The surface covered by this nanobody ran along a helix of CopZ, a copper chaperone from Veillonella, into the loop that follows and across to part of a second helix. It offered acidic side chains, small nonpolar patches and exposed backbone.

The target sequence: MCKDCGCGEDNGVVTKVFTVPGMMCSNCKETVEDASLGLPGVLSAEVDLPEKTATVSFDPAKVSVETITTAIEKTGFEVASVADGVHKHSHGLMGTLKRLFK

The starting nanobody: QVQLVESGGSLVQPGGSLRLSCAASGRTDSLSHMGWFRQAPGKEREFVAAIILSIDLTNYADSAKGRFTLSRDNTKNTVYLQMNSLKPDDTAVYYCAADRRGSGKRGIESPDYWGQGTQVTVSS

This is the structural model for those sequences.
Amino acid sequence: MCKDCGCGEDNGVVTKVFTVPGMMCSNCKETVEDASLGLPGVLSAEVDLPEKTATVSFDPAKVSVETITTAIEKTGFEVASVADGVHKHSHGLMGTLKRLFK
Amino acid sequence: QVQLVESGGSLVQPGGSLRLSCAASGRTDSLSHMGWFRQAPGKEREFVAAIILSIDLTNYADSAKGRFTLSRDNTKNTVYLQMNSLKPDDTAVYYCAADRRGSGKRGIESPDYWGQGTQVTVSS
Repeated sequence: MCKDCGCGEDNGVVTKVFTVPGMMCSNCKETVEDASLGLPGVLSAEVDLPEKTATVSFDPAKVSVETITTAIEKTGFEVASVADGVHKHSHGLMGTLKRLFK
Repeated sequence: QVQLVESGGSLVQPGGSLRLSCAASGRTDSLSHMGWFRQAPGKEREFVAAIILSIDLTNYADSAKGRFTLSRDNTKNTVYLQMNSLKPDDTAVYYCAADRRGSGKRGIESPDYWGQGTQVTVSS
């Protein structure tokens, strides 16, 4: 169950990770992020160039995975796969760093 | 800075057609998206249509799909909204909107620039 803080922001928000292996540079990152952010219903888009991923959060009532994929591919890069995203908390980031640190 | 100027708003009969224009001036090479919103009396401003300039991809609100077509000038500084099969519910002030390129912005749902609006009235 989504934590209710009175905002209602987690109801209906979906996060997906798009693997885009052809992204090589910062201009590619900006282009893919802008293409995603131009779609109504997209709330955020963040490219991780080393991982070749675009993490997109969106309202599925307004936009679909197919629409986002099409927008990314029109930038000239193929979407190889789409996976479920993971919620991150600011405190959870600290916990993640502890696990990575071994 | 970018300045957006809308034109083409008019009184039309139900079932009629109208073409809105939005001309952008200033640092237009910094734009990533352009589009249209509208606000009917007593209602919140709502998204109508937008184009992702780098890839020429248009998106429409459900209320506009099939009736409205967003297009642009070859110079990429002007966008048009062709509105067909107009209904009284389409009566609103139509605002041009645009976003800047680059990371950190929240996308077309929170535009960086707005025009002053142009009135469209659909009435018998």

Residues are numbered sequentially along each chain, without an antibody numbering scheme. Every structure and change in binding described here came from a computer prediction, and none was observed in the lab. Each mutant was built on the running best and compared with it, beginning with the starting nanobody.

The first swap was I52→M in CDR2, where isoleucine lay against the target's A35, G38 and L39. Predicted affinity stayed about level, and the swap was not kept. Methionine reached the target's T31, D34 and A35 instead, apparently trading one patch for another of similar value.

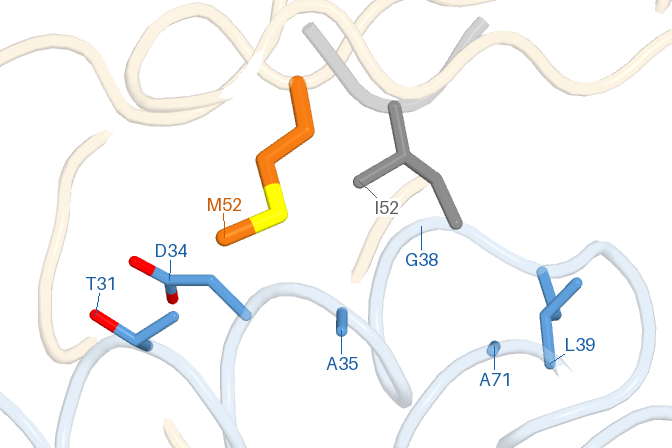
I52→M near the target's T31, D34, A35, G38 and L39, with the old side chain gray, the new one orange and target residues blue. Each close-up shows one of several predicted models, with close polar atoms joined by dashes; the text counts only contacts that most of the models share.

In CDR3, E109→Q replaced a glutamate that touched the target's P40, hydrogen-bonded to the backbone of G41 and formed a salt bridge with K62. The modelled interaction hardly changed, so glutamate stayed. Glutamine lost the salt bridge but held the backbone bond, suggesting that the charge was dispensable, although a new bridge from the binder's K105 to the target's E33 may have compensated.

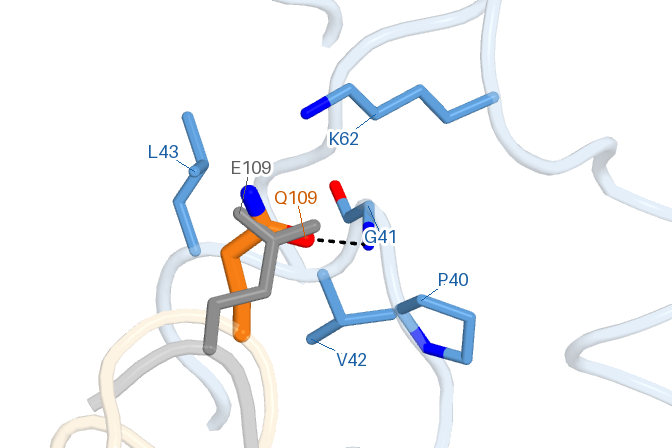
E109→Q beside the target's P40, G41 and K62.

One mutant paired G107→R with E109→Y in CDR3. The glycine only grazed the target's L37, while the glutamate engaged P40, G41 and K62. Predicted affinity fell sharply, and the pair was discarded. The complex could not be modelled with confidence. Two bulky side chains may have crowded the loop, but neither could be blamed individually.

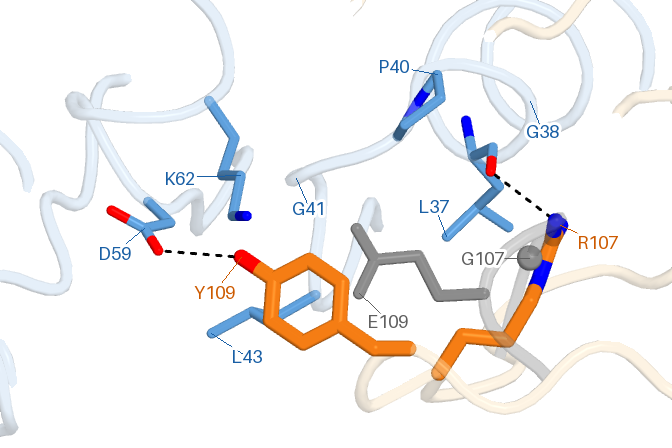
G107→R and E109→Y near the target's L37, P40, G41 and K62.

N59→D put a negative charge in CDR2, where asparagine rested on the target's P40. This mutant scored far below the running best and was dropped. No reliable binding arrangement emerged, though one plausible reason is that a charge is costly to bury against a nonpolar stretch of loop.

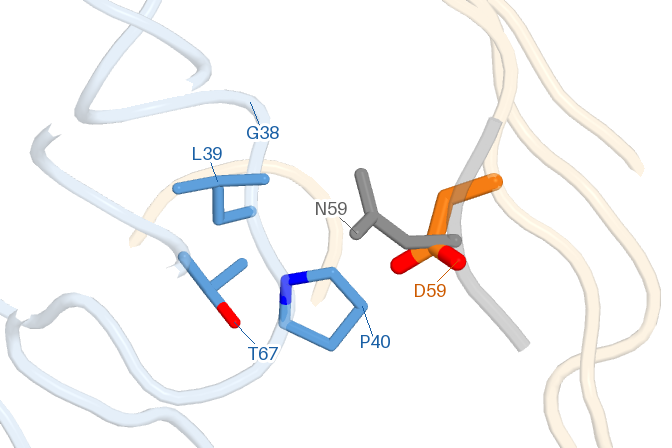
N59→D by the target's G38, L39 and P40.

S32→A removed a hydroxyl from a CDR1 residue that sat against the target's D34. Predicted affinity increased, and the mutant became the running best. Alanine touched the same aspartate, so the contacts offered no clear explanation for the gain.

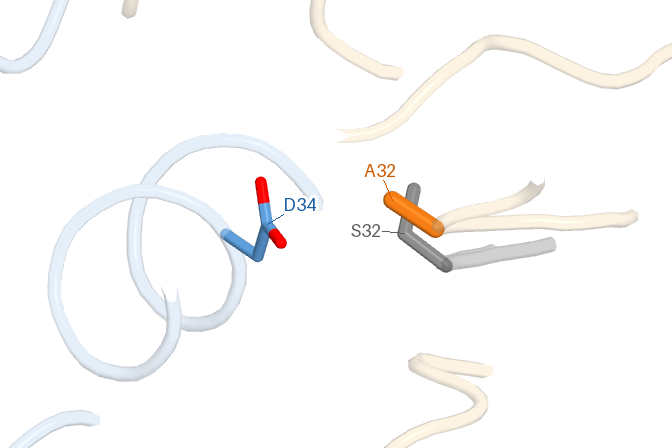
S32→A next to the target's D34.

I52→V shortened by one carbon the isoleucine that now leaned on the target's A35 and G38. The modelled interaction got much stronger, and valine was carried forward alongside A32. It settled on the target's D34 and A35. Nearby, the binder's N59 gained a hydrogen bond to the G38 backbone, and its R101 switched salt bridges from the target's E30 to D34. The smaller side chain probably let the nanobody seat more favorably, despite losing some contact with the target's P40.

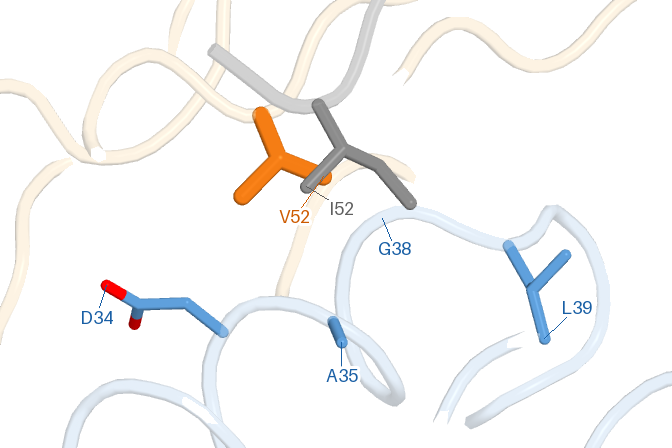
I52→V among the target's D34, A35, G38 and L39.

I108→L changed only the branching of a CDR3 residue that contacted the target's G38 and made a backbone-to-backbone hydrogen bond with L37. Predicted affinity was far lower, so isoleucine remained. Leucine preserved both contacts, leaving the loss unexplained. Perhaps isoleucine's branch close to the backbone helped shape the loop.

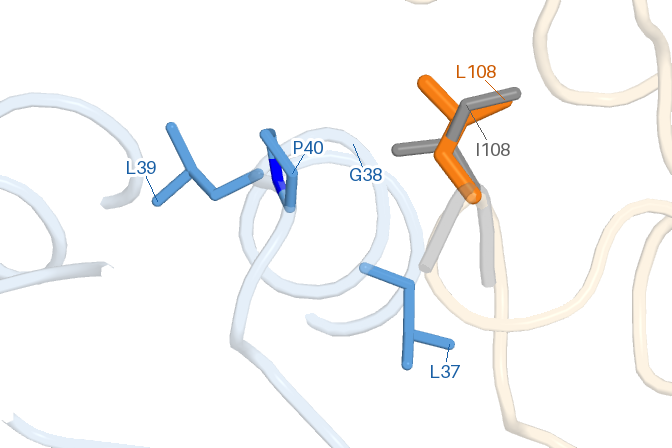
I108→L against the target's L37, G38, L39 and P40.

G107→T added a small polar side chain where glycine had just brushed the target's L37. The mutant scored about even with the running best and was not adopted. Threonine touched L37 and hydrogen-bonded to the target backbone at L37 and V42, while the binder's R106 picked up salt bridges to the target's E33 and D34. The cost of pulling these polar groups out of water may have cancelled their benefit.

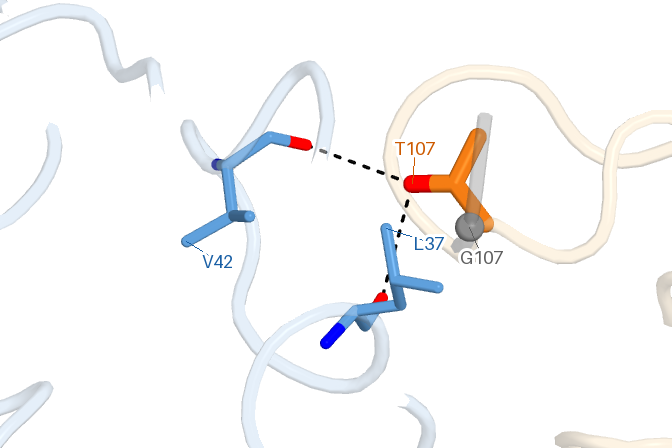
G107→T with the target's L37 and V42.

N59→L replaced the asparagine that by now bonded to the target's G38 backbone and touched L39. The modelled interaction became much weaker, and the swap was rejected. Leucine lay against both residues but could not form the hydrogen bond, which nonpolar contact apparently failed to replace.

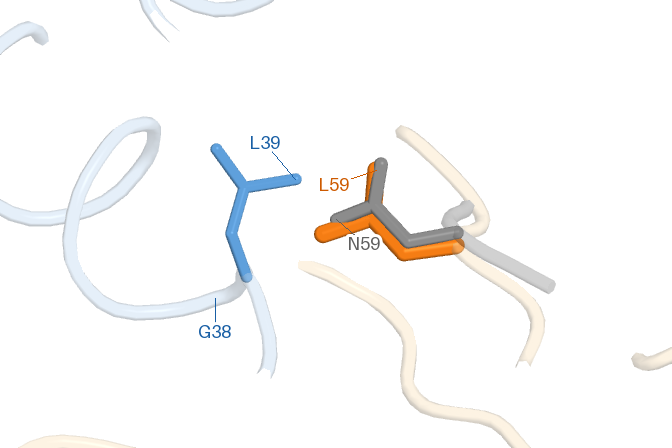
N59→L alongside the target's G38 and L39.

With G107→E, the glycine at the edge of the target's L37 became an acid. Predicted affinity decreased steeply, so glycine stayed. Glutamate made only glancing contact with L37 and G38, and the nanobody shifted, losing the bond from its H33 to the target's G38 backbone and the contact between its F47 and the target's P40. Since threonine had been tolerated, the likely problem was greater length or negative charge near an acidic helix.

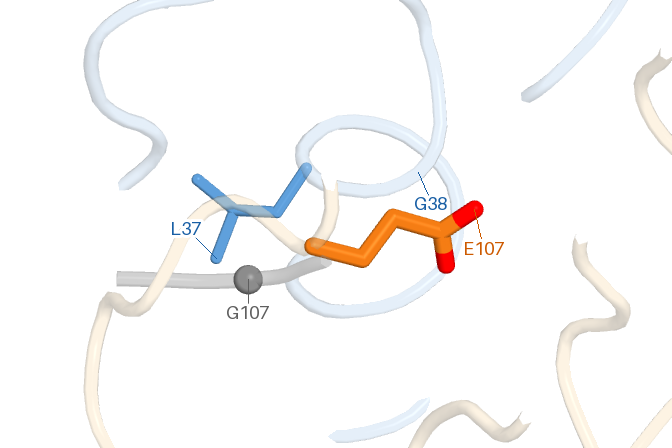
G107→E near the target's L37 and G38, with the old binder overlaid on the new pose.

I55→N made a polar residue of the CDR2 isoleucine then resting on the target's T31. The mutant scored well below the running best, a large loss, and was set aside. Its placement on the target was uncertain, but an amide would plausibly be a poor substitute for a hydrocarbon covering threonine's methyl group.

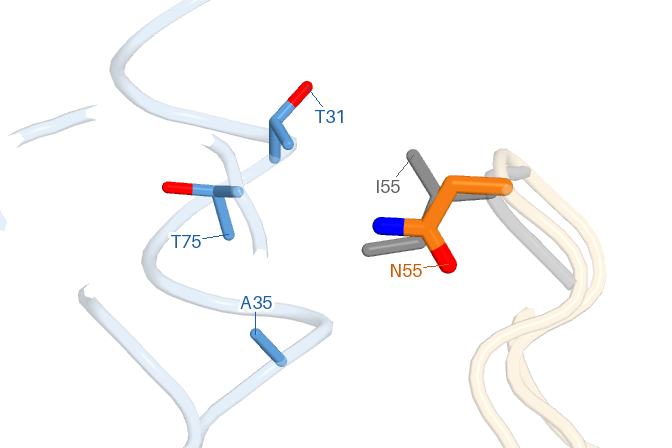
I55→N overlaid on the earlier design's pose, near the target's T31, A35 and T75.

E109→M exchanged the glutamate that bonded to the target's G41 backbone and K62 for an unbranched, nonpolar side chain. Predicted affinity was lower, and the running best stood. Methionine merely lay on the target's P40. Glutamine had earlier kept the G41 bond at no evident cost, so that bond may matter more than the salt bridge.

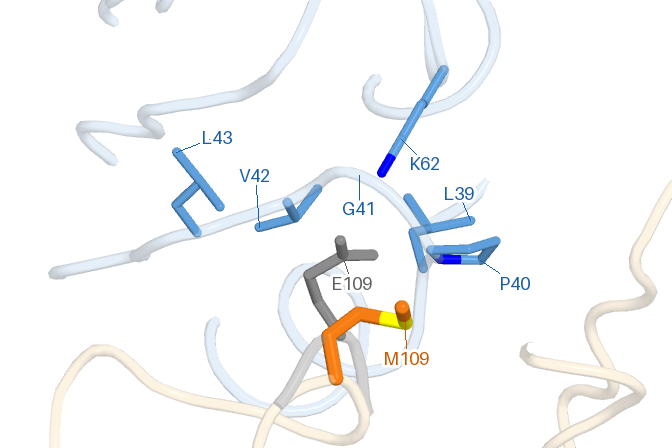
E109→M beside the target's P40, G41 and K62.

V52→P introduced a ring where valine contacted the target's D34 and A35. The modelled interaction weakened greatly, and valine was retained. Proline scarcely reached D34 and gave up A35, which isoleucine, methionine and valine had all touched. Its rigid backbone may also have distorted CDR2.

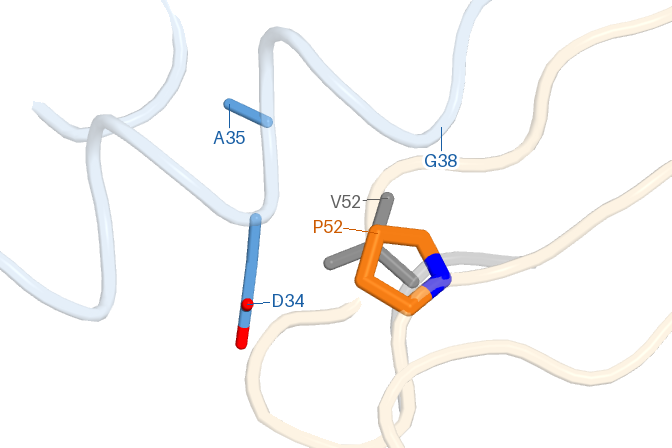
V52→P near the target's D34, A35 and G38.

N59→D came up again, this time with the asparagine bonded to the target's G38 backbone and touching L39. Predicted affinity dropped a long way, and the swap was left behind. Aspartate still touched L39 but lost the bond. Asparagine can donate a hydrogen to a backbone carbonyl, whereas charged aspartate cannot, which would add to the likely cost of burying it.

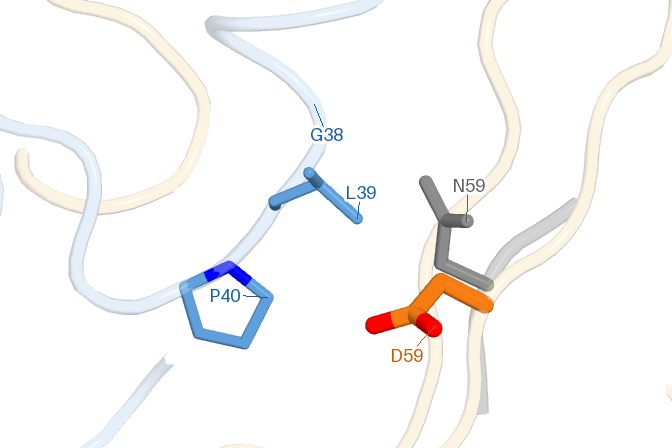
N59→D facing the target's G38, L39 and P40.

S54→L in CDR2 arrived together with K105→Y in CDR3. The serine had made only faint contact with the target's D34, and the lysine had formed a salt bridge with E33. This mutant scored above the running best and took its place. Leucine lay against the target's E30, while tyrosine hydrogen-bonded to D34 and covered L37, a fitting job for a ring tipped with a hydroxyl. Either swap, or both, could have supplied the gain.

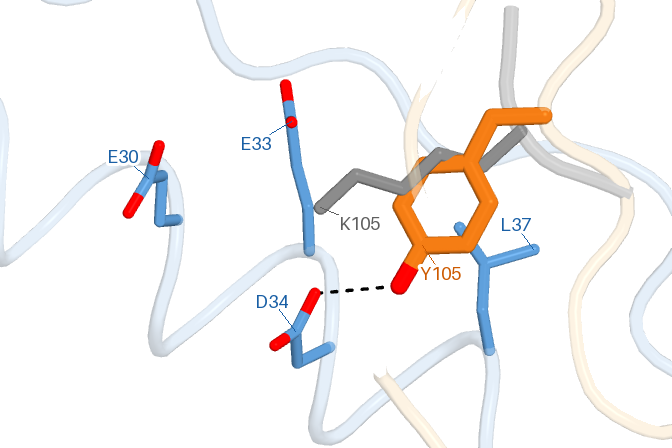
K105→Y, one of the paired swaps, with the target's E30, E33, D34 and L37.

A32→S and L54→S restored two original serines, replacing an alanine that skimmed the target's D34 and a leucine that contacted E30. Predicted affinity decreased, so A32 and L54 stayed. Both serines only grazed D34. The loss fitted the earlier preference for alanine and might also reflect the missing leucine contact, but the two effects could not be separated.

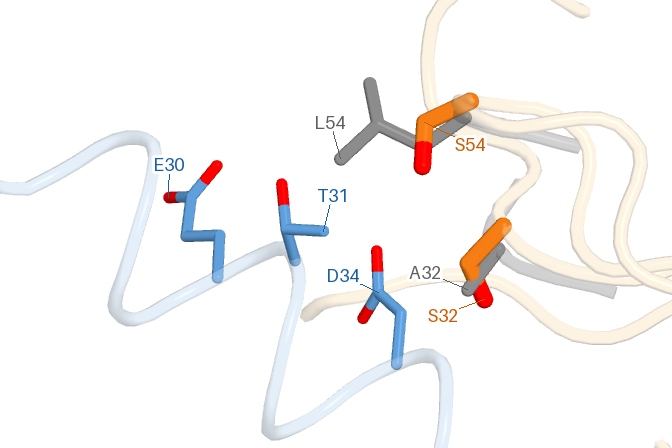
A32→S and L54→S near the target's E30, T31 and D34.

L57→D placed an acid in CDR2, where leucine lay along the target's K74. The mutant scored far below the running best and was not kept. It yielded no trustworthy model of the complex. Leucine had probably been covering the hydrocarbon stem of the lysine, which a short, charged side chain would do poorly.

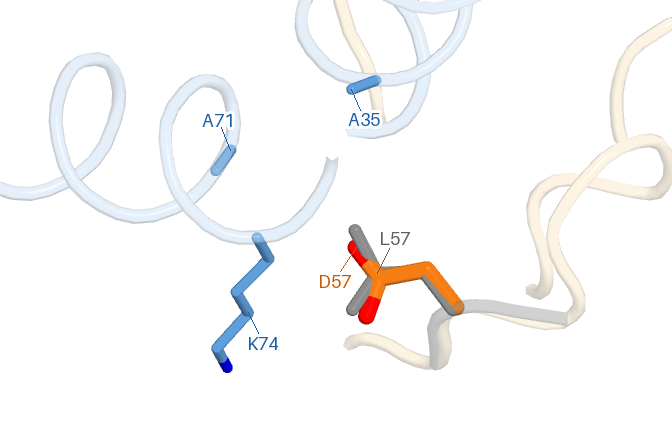
L57→D overlaid on the earlier design's pose, by the target's A35, A71 and K74.

The best design overall carried S32→A, I52→V, S54→L and K105→Y. Its predicted affinity was far higher than that of the starting nanobody, and its interface was modelled with confidence.

Its sequence: QVQLVESGGSLVQPGGSLRLSCAASGRTDSLAHMGWFRQAPGKEREFVAAIVLLIDLTNYADSAKGRFTLSRDNTKNTVYLQMNSLKPDDTAVYYCAADRRGSGYRGIESPDYWGQGTQVTVSS

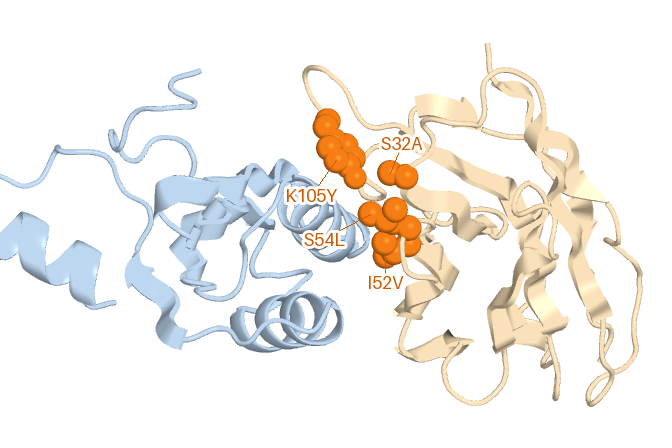
The whole final complex, with the target pale blue, the binder pale orange and side chains that differ from the start shown as orange spheres.

For this target, the predictions favored a binder that combined close nonpolar fit with hydrogen bonds to the exposed backbone from D34 to G41. The binder's H33, N59, I108 and E109 supplied those bonds. Position 59 did best with asparagine's neutral amide, 108 with isoleucine, and 109 with a polar tip, either glutamate or glutamine. Against the target's helices, the predictions favored compact valine at binder position 52, alanine at 32, and nonpolar side chains at 55 and 57, while L54 and Y105 helped as a pair. The binder's F47 on the target's P40 and its R101 on E30 and D34 completed the interface, though neither they nor H33 were varied.

The predictions argued against acids at binder positions 57, 59 and 107, proline at 52, asparagine at 55, and leucine at 59 or 108. Position 107 was best left small, and nonpolar contact did not make up for a lost backbone bond at 59 or 109.